Designing a minibinder against muconolactone delta-isomerase

The surface we are looking at combines a helical stretch, parts of neighbouring strands and a few loop residues. It belongs to our target, muconolactone delta-isomerase from Chitinophagaceae.

Here is the target's sequence: MKKFQAVIHFTMDDSFMNLIPSHRTYINYLINKKIVDSYAVSMESRTVWITINAESKTEADKYLAKSPLYRYWSYHIEELVVYDGQLFRLPTVQYN

And here is the 64-residue minibinder we start from: MTKEEYKKKLLELALYYLMSIQGSPSSKRYKEELEEFLKENGIEFKIDDDDPKSVLDPLASALQ

On the target, the helical part of the site runs from F16 to I31, the strands supply F10, Y39 and V41, and loops add M12, M43 and L69. Every structure here is predicted, and every statement about binding is inferred from those models, with nothing measured.

Each variant carries mutations in the binder and is compared with the parent, meaning the best design so far. The prediction cannot place our starting design reliably on the target, so we begin without contacts to guide us.

1. We start with L18→I in the binder's first helix, I21→V in the following loop and L56→F in its third helix. The variant comes out behind in the prediction. It has no reliable placement either, so we cannot tell which mutation is responsible.

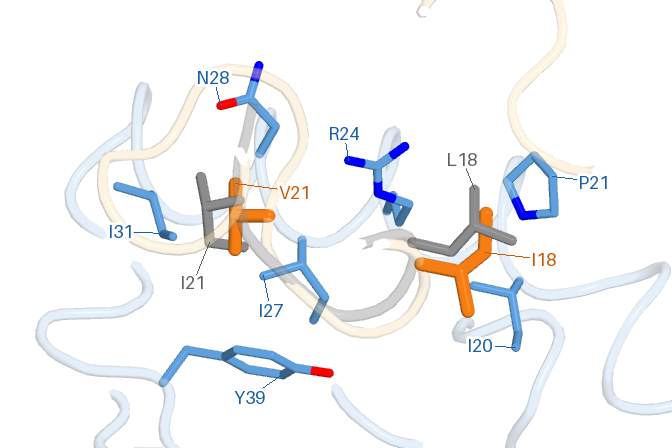
Binder mutations I21→V and L18→I appear with old side chains in gray and new ones in orange, and target residues including I20, I31 and Y39 in blue. Only one of the repeated predictions is pictured each time, with dashes for its possible hydrogen bonds; some don't hold up in repeat predictions, and the text doesn't count them.

2. Now take L18→W alone, which puts a bulky aromatic side chain on the first helix. The predicted effect is negative. The binder's position remains uncertain, leaving no contacts to explain the result.

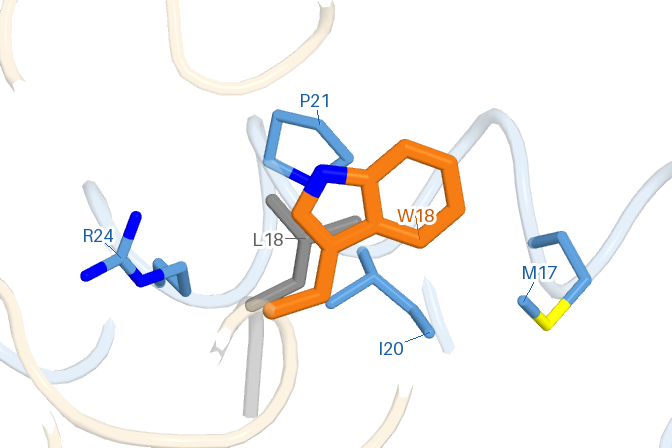
Binder mutation L18→W is shown with target M17, I20, P21 and R24.

3. K53→R exchanges one positive side chain for another in the third helix. The prediction is essentially unchanged. This conservative swap leaves the binder without a settled position, and we keep the starting design.

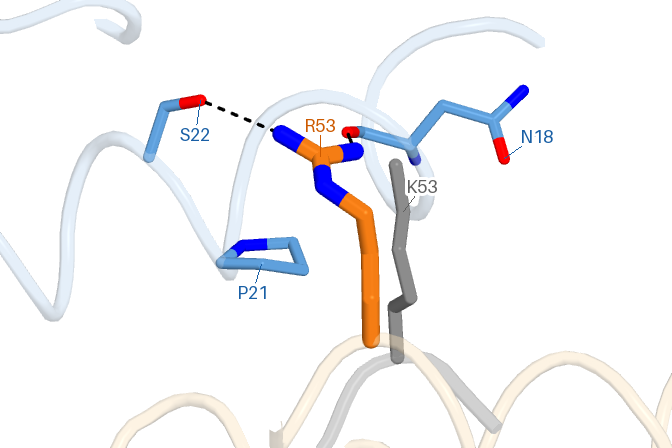
Target N18, P21 and S22 accompany binder mutation K53→R.

4. Y16→V removes a ring from the first helix, while S20→D and Q22→W put a negative charge and a large aromatic group in the loop. In the prediction, this variant comes out behind. With the placement still unresolved, the cause stays open.

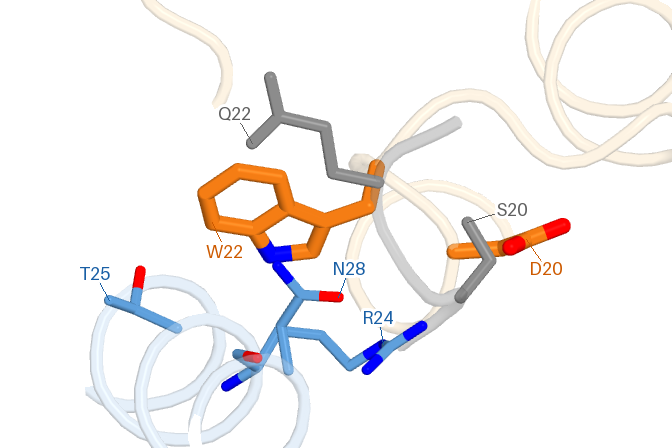
Binder mutations Q22→W and S20→D appear with target R24, T25 and N28.

5. Consider I21→V again, this time with A60→K in the third helix. The predicted effect is positive, and this becomes the parent. We now have an interface to read: binder V21 rests against target I31 and Y39, and binder K60 grazes target N18. The valine makes a plausible hydrophobic contact, but we cannot credit either mutation alone.

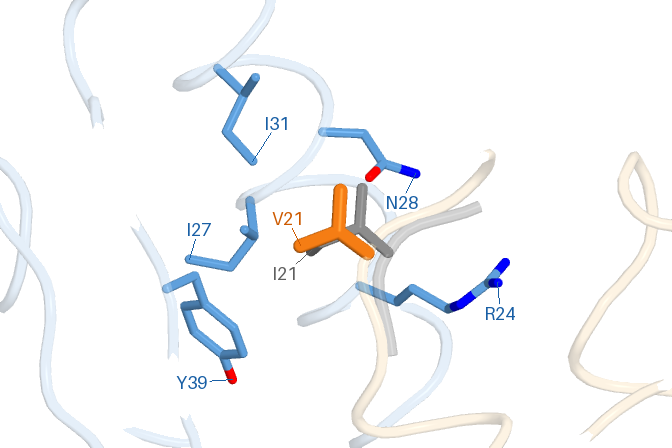
Binder mutation I21→V is drawn with target I27, N28, I31 and Y39.

6. Y16→Q and L59→N replace a tyrosine lying against target M43 and a leucine just brushing target M17. The pair comes out behind in the prediction, and the binder loses its defined position. Polar amides are probably poor partners for these nonpolar methionines.

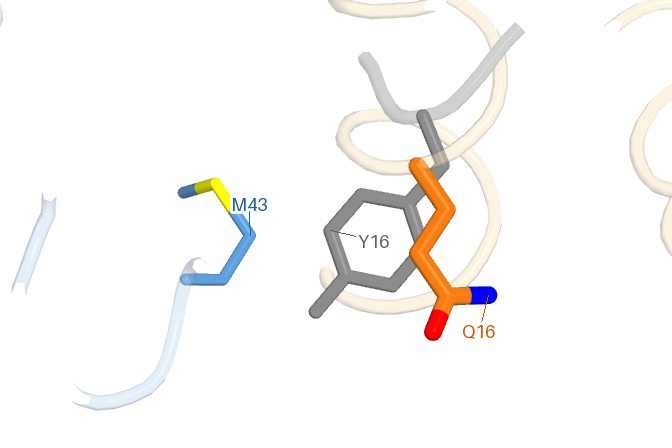
Binder mutation Y16→Q is shown beside target M43.

7. Next come M19→F and Q22→P. The methionine, at the end of the first helix, sits among target F10, I20, V41 and M43, and the loop glutamine hydrogen-bonds to target N28. This variant comes out ahead in the prediction, and we carry both mutations forward. Binder F19 meets target F10, F16 and V41, with a backbone hydrogen bond to target Y39, while binder P22 lies against target R24 and N28. Binder Y17 and S20 also gain hydrogen bonds to target R24. The ring may suit this aromatic patch while proline steadies the loop, though we cannot separate the effects.

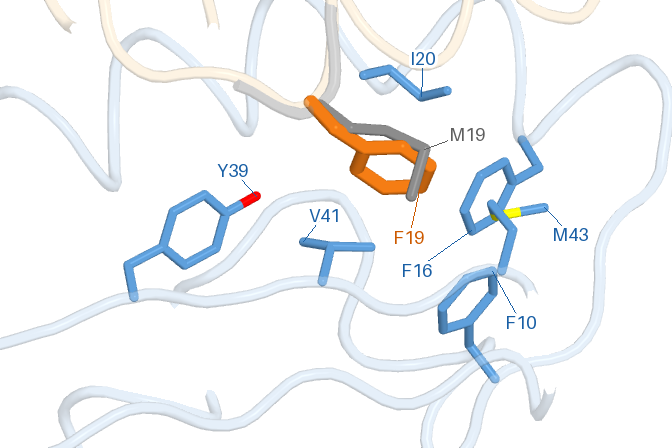
Binder mutation M19→F appears among target F10, F16, I20, Y39, V41 and M43.

8. In the loop, S20→F replaces the serine hydrogen-bonded to target R24, and P22→S replaces the proline resting on target R24 and N28. The predicted effect is strongly negative, with no dependable placement remaining. Losing the serine's hydroxyl and the proline's rigidity may undo the fit around that arginine.

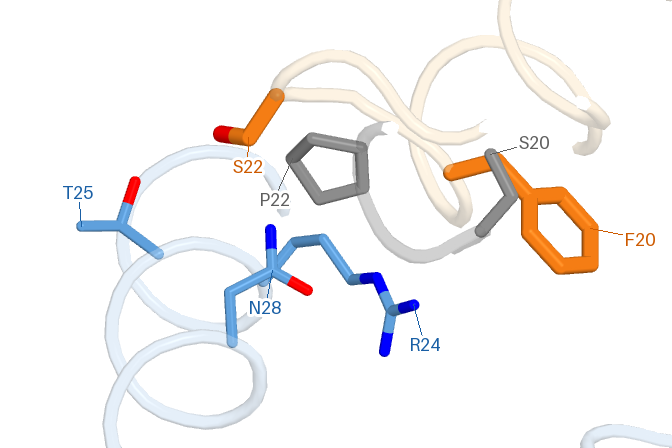
Target R24, T25 and N28 are drawn with binder mutations P22→S and S20→F.

9. What about F19→M with P22→E? These remove the ring touching target F10, F16 and V41 and the proline beside target R24 and N28. The variant comes out far behind in the prediction. Binder M19 reaches target F10, V41 and M43, but loses target F16 and the backbone bond to target Y39. Binder E22 hydrogen-bonds to target N28, while binder Y17 and S20 lose hydrogen bonds to target R24. Apparently the new bonding cannot make up for those losses.

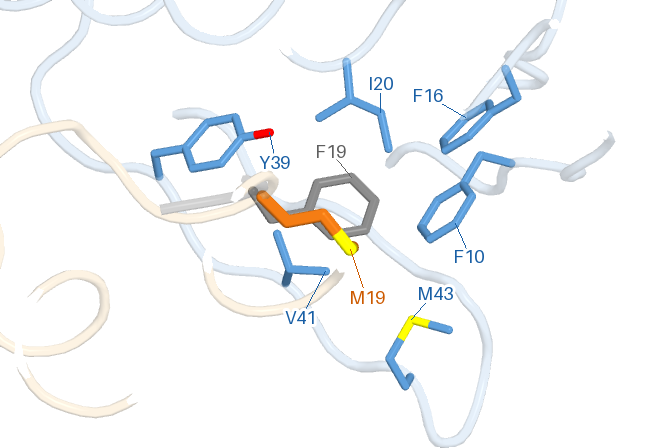
Binder mutation F19→M is shown with target F10, F16, Y39, V41 and M43.

10. L15→I changes a leucine that contacts target M12 and M17, while S20→N and P22→K change loop residues that engage target R24. We see a large negative effect in the prediction, and the binder's position becomes uncertain. Isoleucine may fit the helix less well, and lysine may repel the arginine, but no mutation is isolated here.

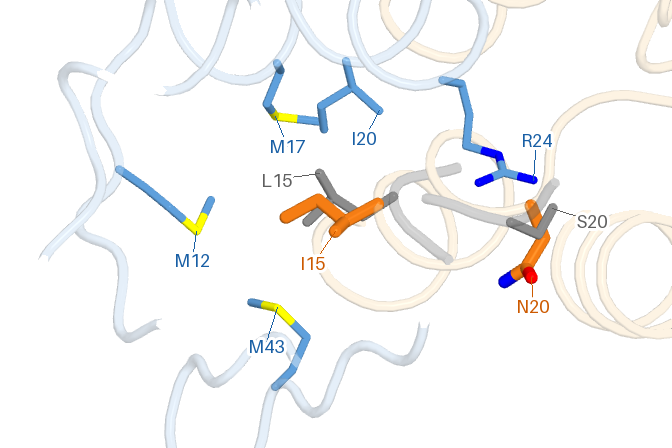
Binder mutations L15→I and S20→N appear with target M12, M17, R24 and M43.

11. Now we combine Y16→S, V21→L and P22→D. In the parent, the tyrosine touches target M43, the valine target N28, I31 and Y39, and the proline target R24 and N28. The combination comes out far behind, without a trustworthy predicted arrangement. Lost aromatic packing and a reshaped loop are both plausible causes.

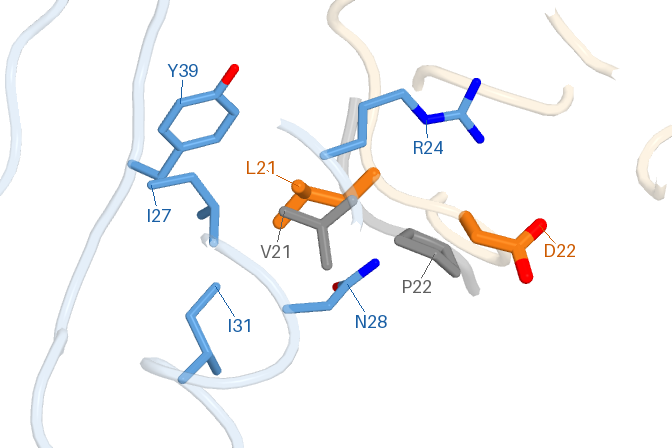
Binder mutations V21→L and P22→D are drawn with target R24, N28, I31 and Y39.

12. Y16→P replaces the tyrosine against target M43, and L56→I alters a leucine that skims target M17 and N18. The predicted effect is sharply negative, and the model no longer settles on a placement. Proline lacks the backbone hydrogen a helix relies on, making it a reasonable suspect, although the isoleucine may contribute.

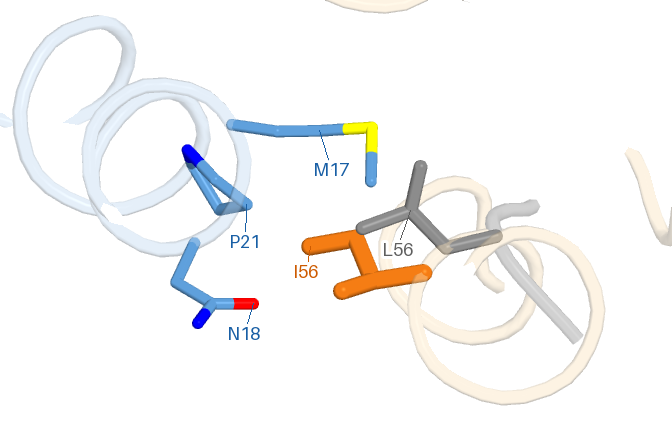
Target M17, N18 and P21 are shown with binder mutation L56→I.

13. P58→V changes a third-helix residue that has no consistent contact with the target. It comes out ahead in the prediction and joins the parent. The valine makes no consistent contact either, yet binder D49 gains a salt bridge and a backbone hydrogen bond with target R24, and binder P52 settles against target P21. Removing proline probably lets the helix adjust, bringing other residues to the surface we want to cover.

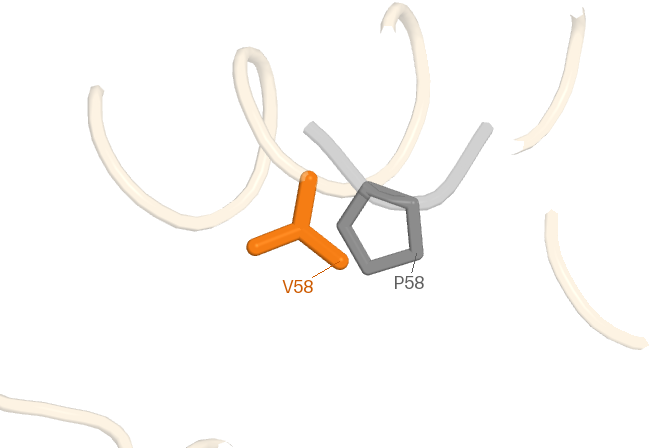
Binder mutation P58→V is shown with no target residue near enough to draw.

14. F19→M and P22→Q restore two starting residues. The parent's phenylalanine contacts target F10, F16, I20 and V41, and its proline contacts target R24 and N28. In the prediction, the variant comes out far behind. Binder M19 again lacks the contact with target F16 and the bond to target Y39. Target R24 touches binder Q22 and gains a hydrogen bond with binder S27, but loses bonds with binder Y17 and D49. This suggests that the phenylalanine and proline, as a pair, help organize the wider interface.

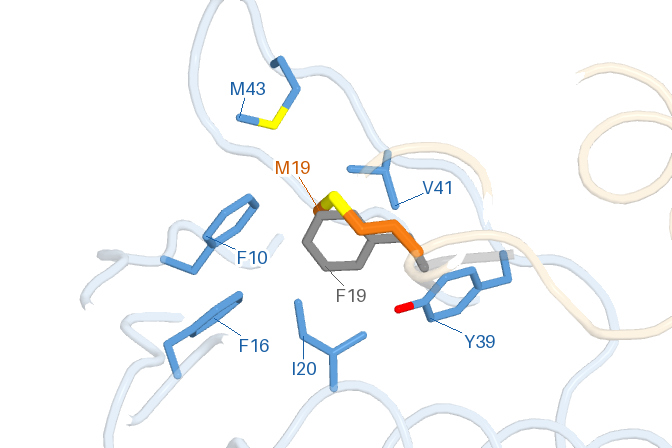
Target F10, F16, I20, Y39, V41 and M43 accompany binder mutation F19→M.

15. Here we have L11→K, K53→Q and L59→Y. Both leucines lie against target M17, while the old lysine has no regular target partner. The predicted effect is positive, so all three carry forward. Binder Y59 keeps the contact with target M17, and binder K11 and Q53 make no persistent contact. An aromatic ring often suits methionine, but the contacts alone do not explain the gain.

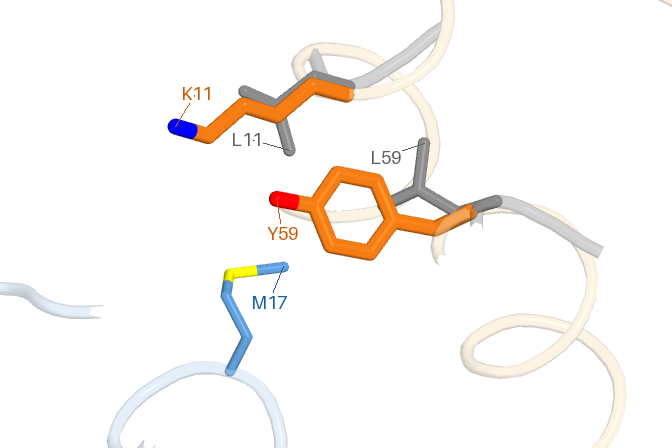
Binder mutations L59→Y and L11→K appear with target M17.

16. V21→I enlarges the residue against target N28, I31 and Y39, and R29→K changes a second-helix residue with no lasting target contact. This pair comes out ahead in the prediction and becomes the parent. Binder I21 keeps the valine's partners and adds target I27, while binder K29 stays off the interface. The extra methyl group may fill space better in this loop. Notice that we have reversed a mutation from variant 5: belonging to a successful combination does not prove that a mutation helps.

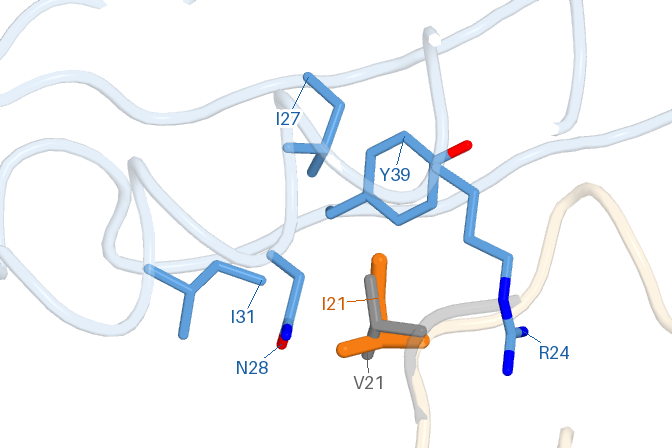
Binder mutation V21→I is shown with target I27, N28, I31 and Y39.

17. Q53→N shortens a side chain that grazes target P21, and L56→F replaces a leucine nestled against target M17, N18 and P21. The effect on the prediction is strongly negative. Binder N53 still grazes target P21, but binder F56 touches only target M17 and N18, and binder K60 loses a hydrogen bond to target N18. The larger ring may shift the third helix out of its fit.

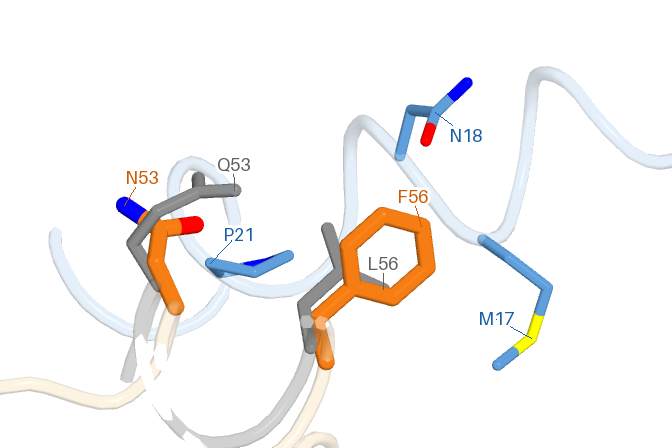
Binder mutations L56→F and Q53→N are drawn with target M17, N18 and P21.

18. L56→M changes that same leucine against target M17, N18 and P21, and Y59→D replaces the tyrosine on target M17. The variant comes out behind in the prediction. Binder M56 retains only target M17, and binder D59 has no stable partner. Binder L18 picks up target P21, but hydrogen bonds from binder D49 to target R24 and binder K60 to target N18 disappear. A flexible chain and a charge probably cover this largely nonpolar patch less well.

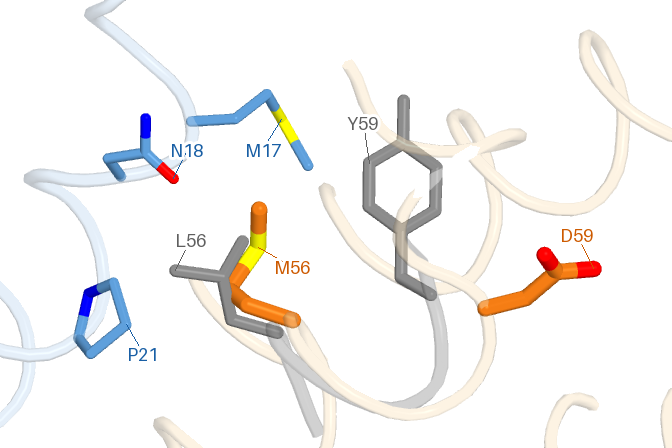
Target M17, N18 and P21 appear with binder mutations L56→M and Y59→D.

The best design overall is variant 16, which comes out far ahead of the start in the prediction and has a confidently modelled interface. It carries L11→K, M19→F, Q22→P, R29→K, K53→Q, P58→V, L59→Y and A60→K.

Here is its sequence: MTKEEYKKKLKELALYYLFSIPGSPSSKKYKEELEEFLKENGIEFKIDDDDPQSVLDVYKSALQ

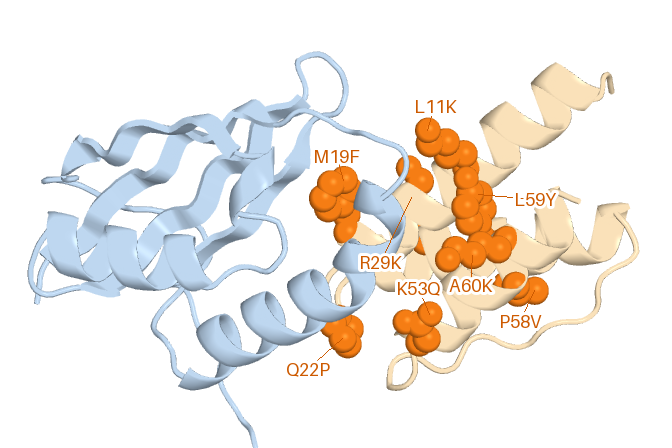
The final complex shows the target in pale blue and the binder in pale orange, with side chains that differ from the start as orange spheres.

So what does this target want? On the binder's first helix, the predictions favor hydrophobic and aromatic side chains: F19 against target F10, F16 and V41, with binder L15 and Y16 covering the target's methionines and binder L18 on target I20. In the loop, they favor a small polar residue at 20, isoleucine at 21 against target I27, I31 and Y39, and proline at 22. Target R24 is the polar hub, hydrogen-bonded to binder Y17 and S20 and paired with the negative charge of binder D49.

On the third helix, the predictions favor leucine at 56 and tyrosine at 59 over target M17, lysine at 60 reaching target N18, and valine over proline at 58. They disfavor variants that give up binder F19 and P22 together, remove the ring at 16, replace the leucine at 56 or put a short polar side chain at 59. Most of these preferences come from combined mutations, so they are firmer as a pattern than at any single position.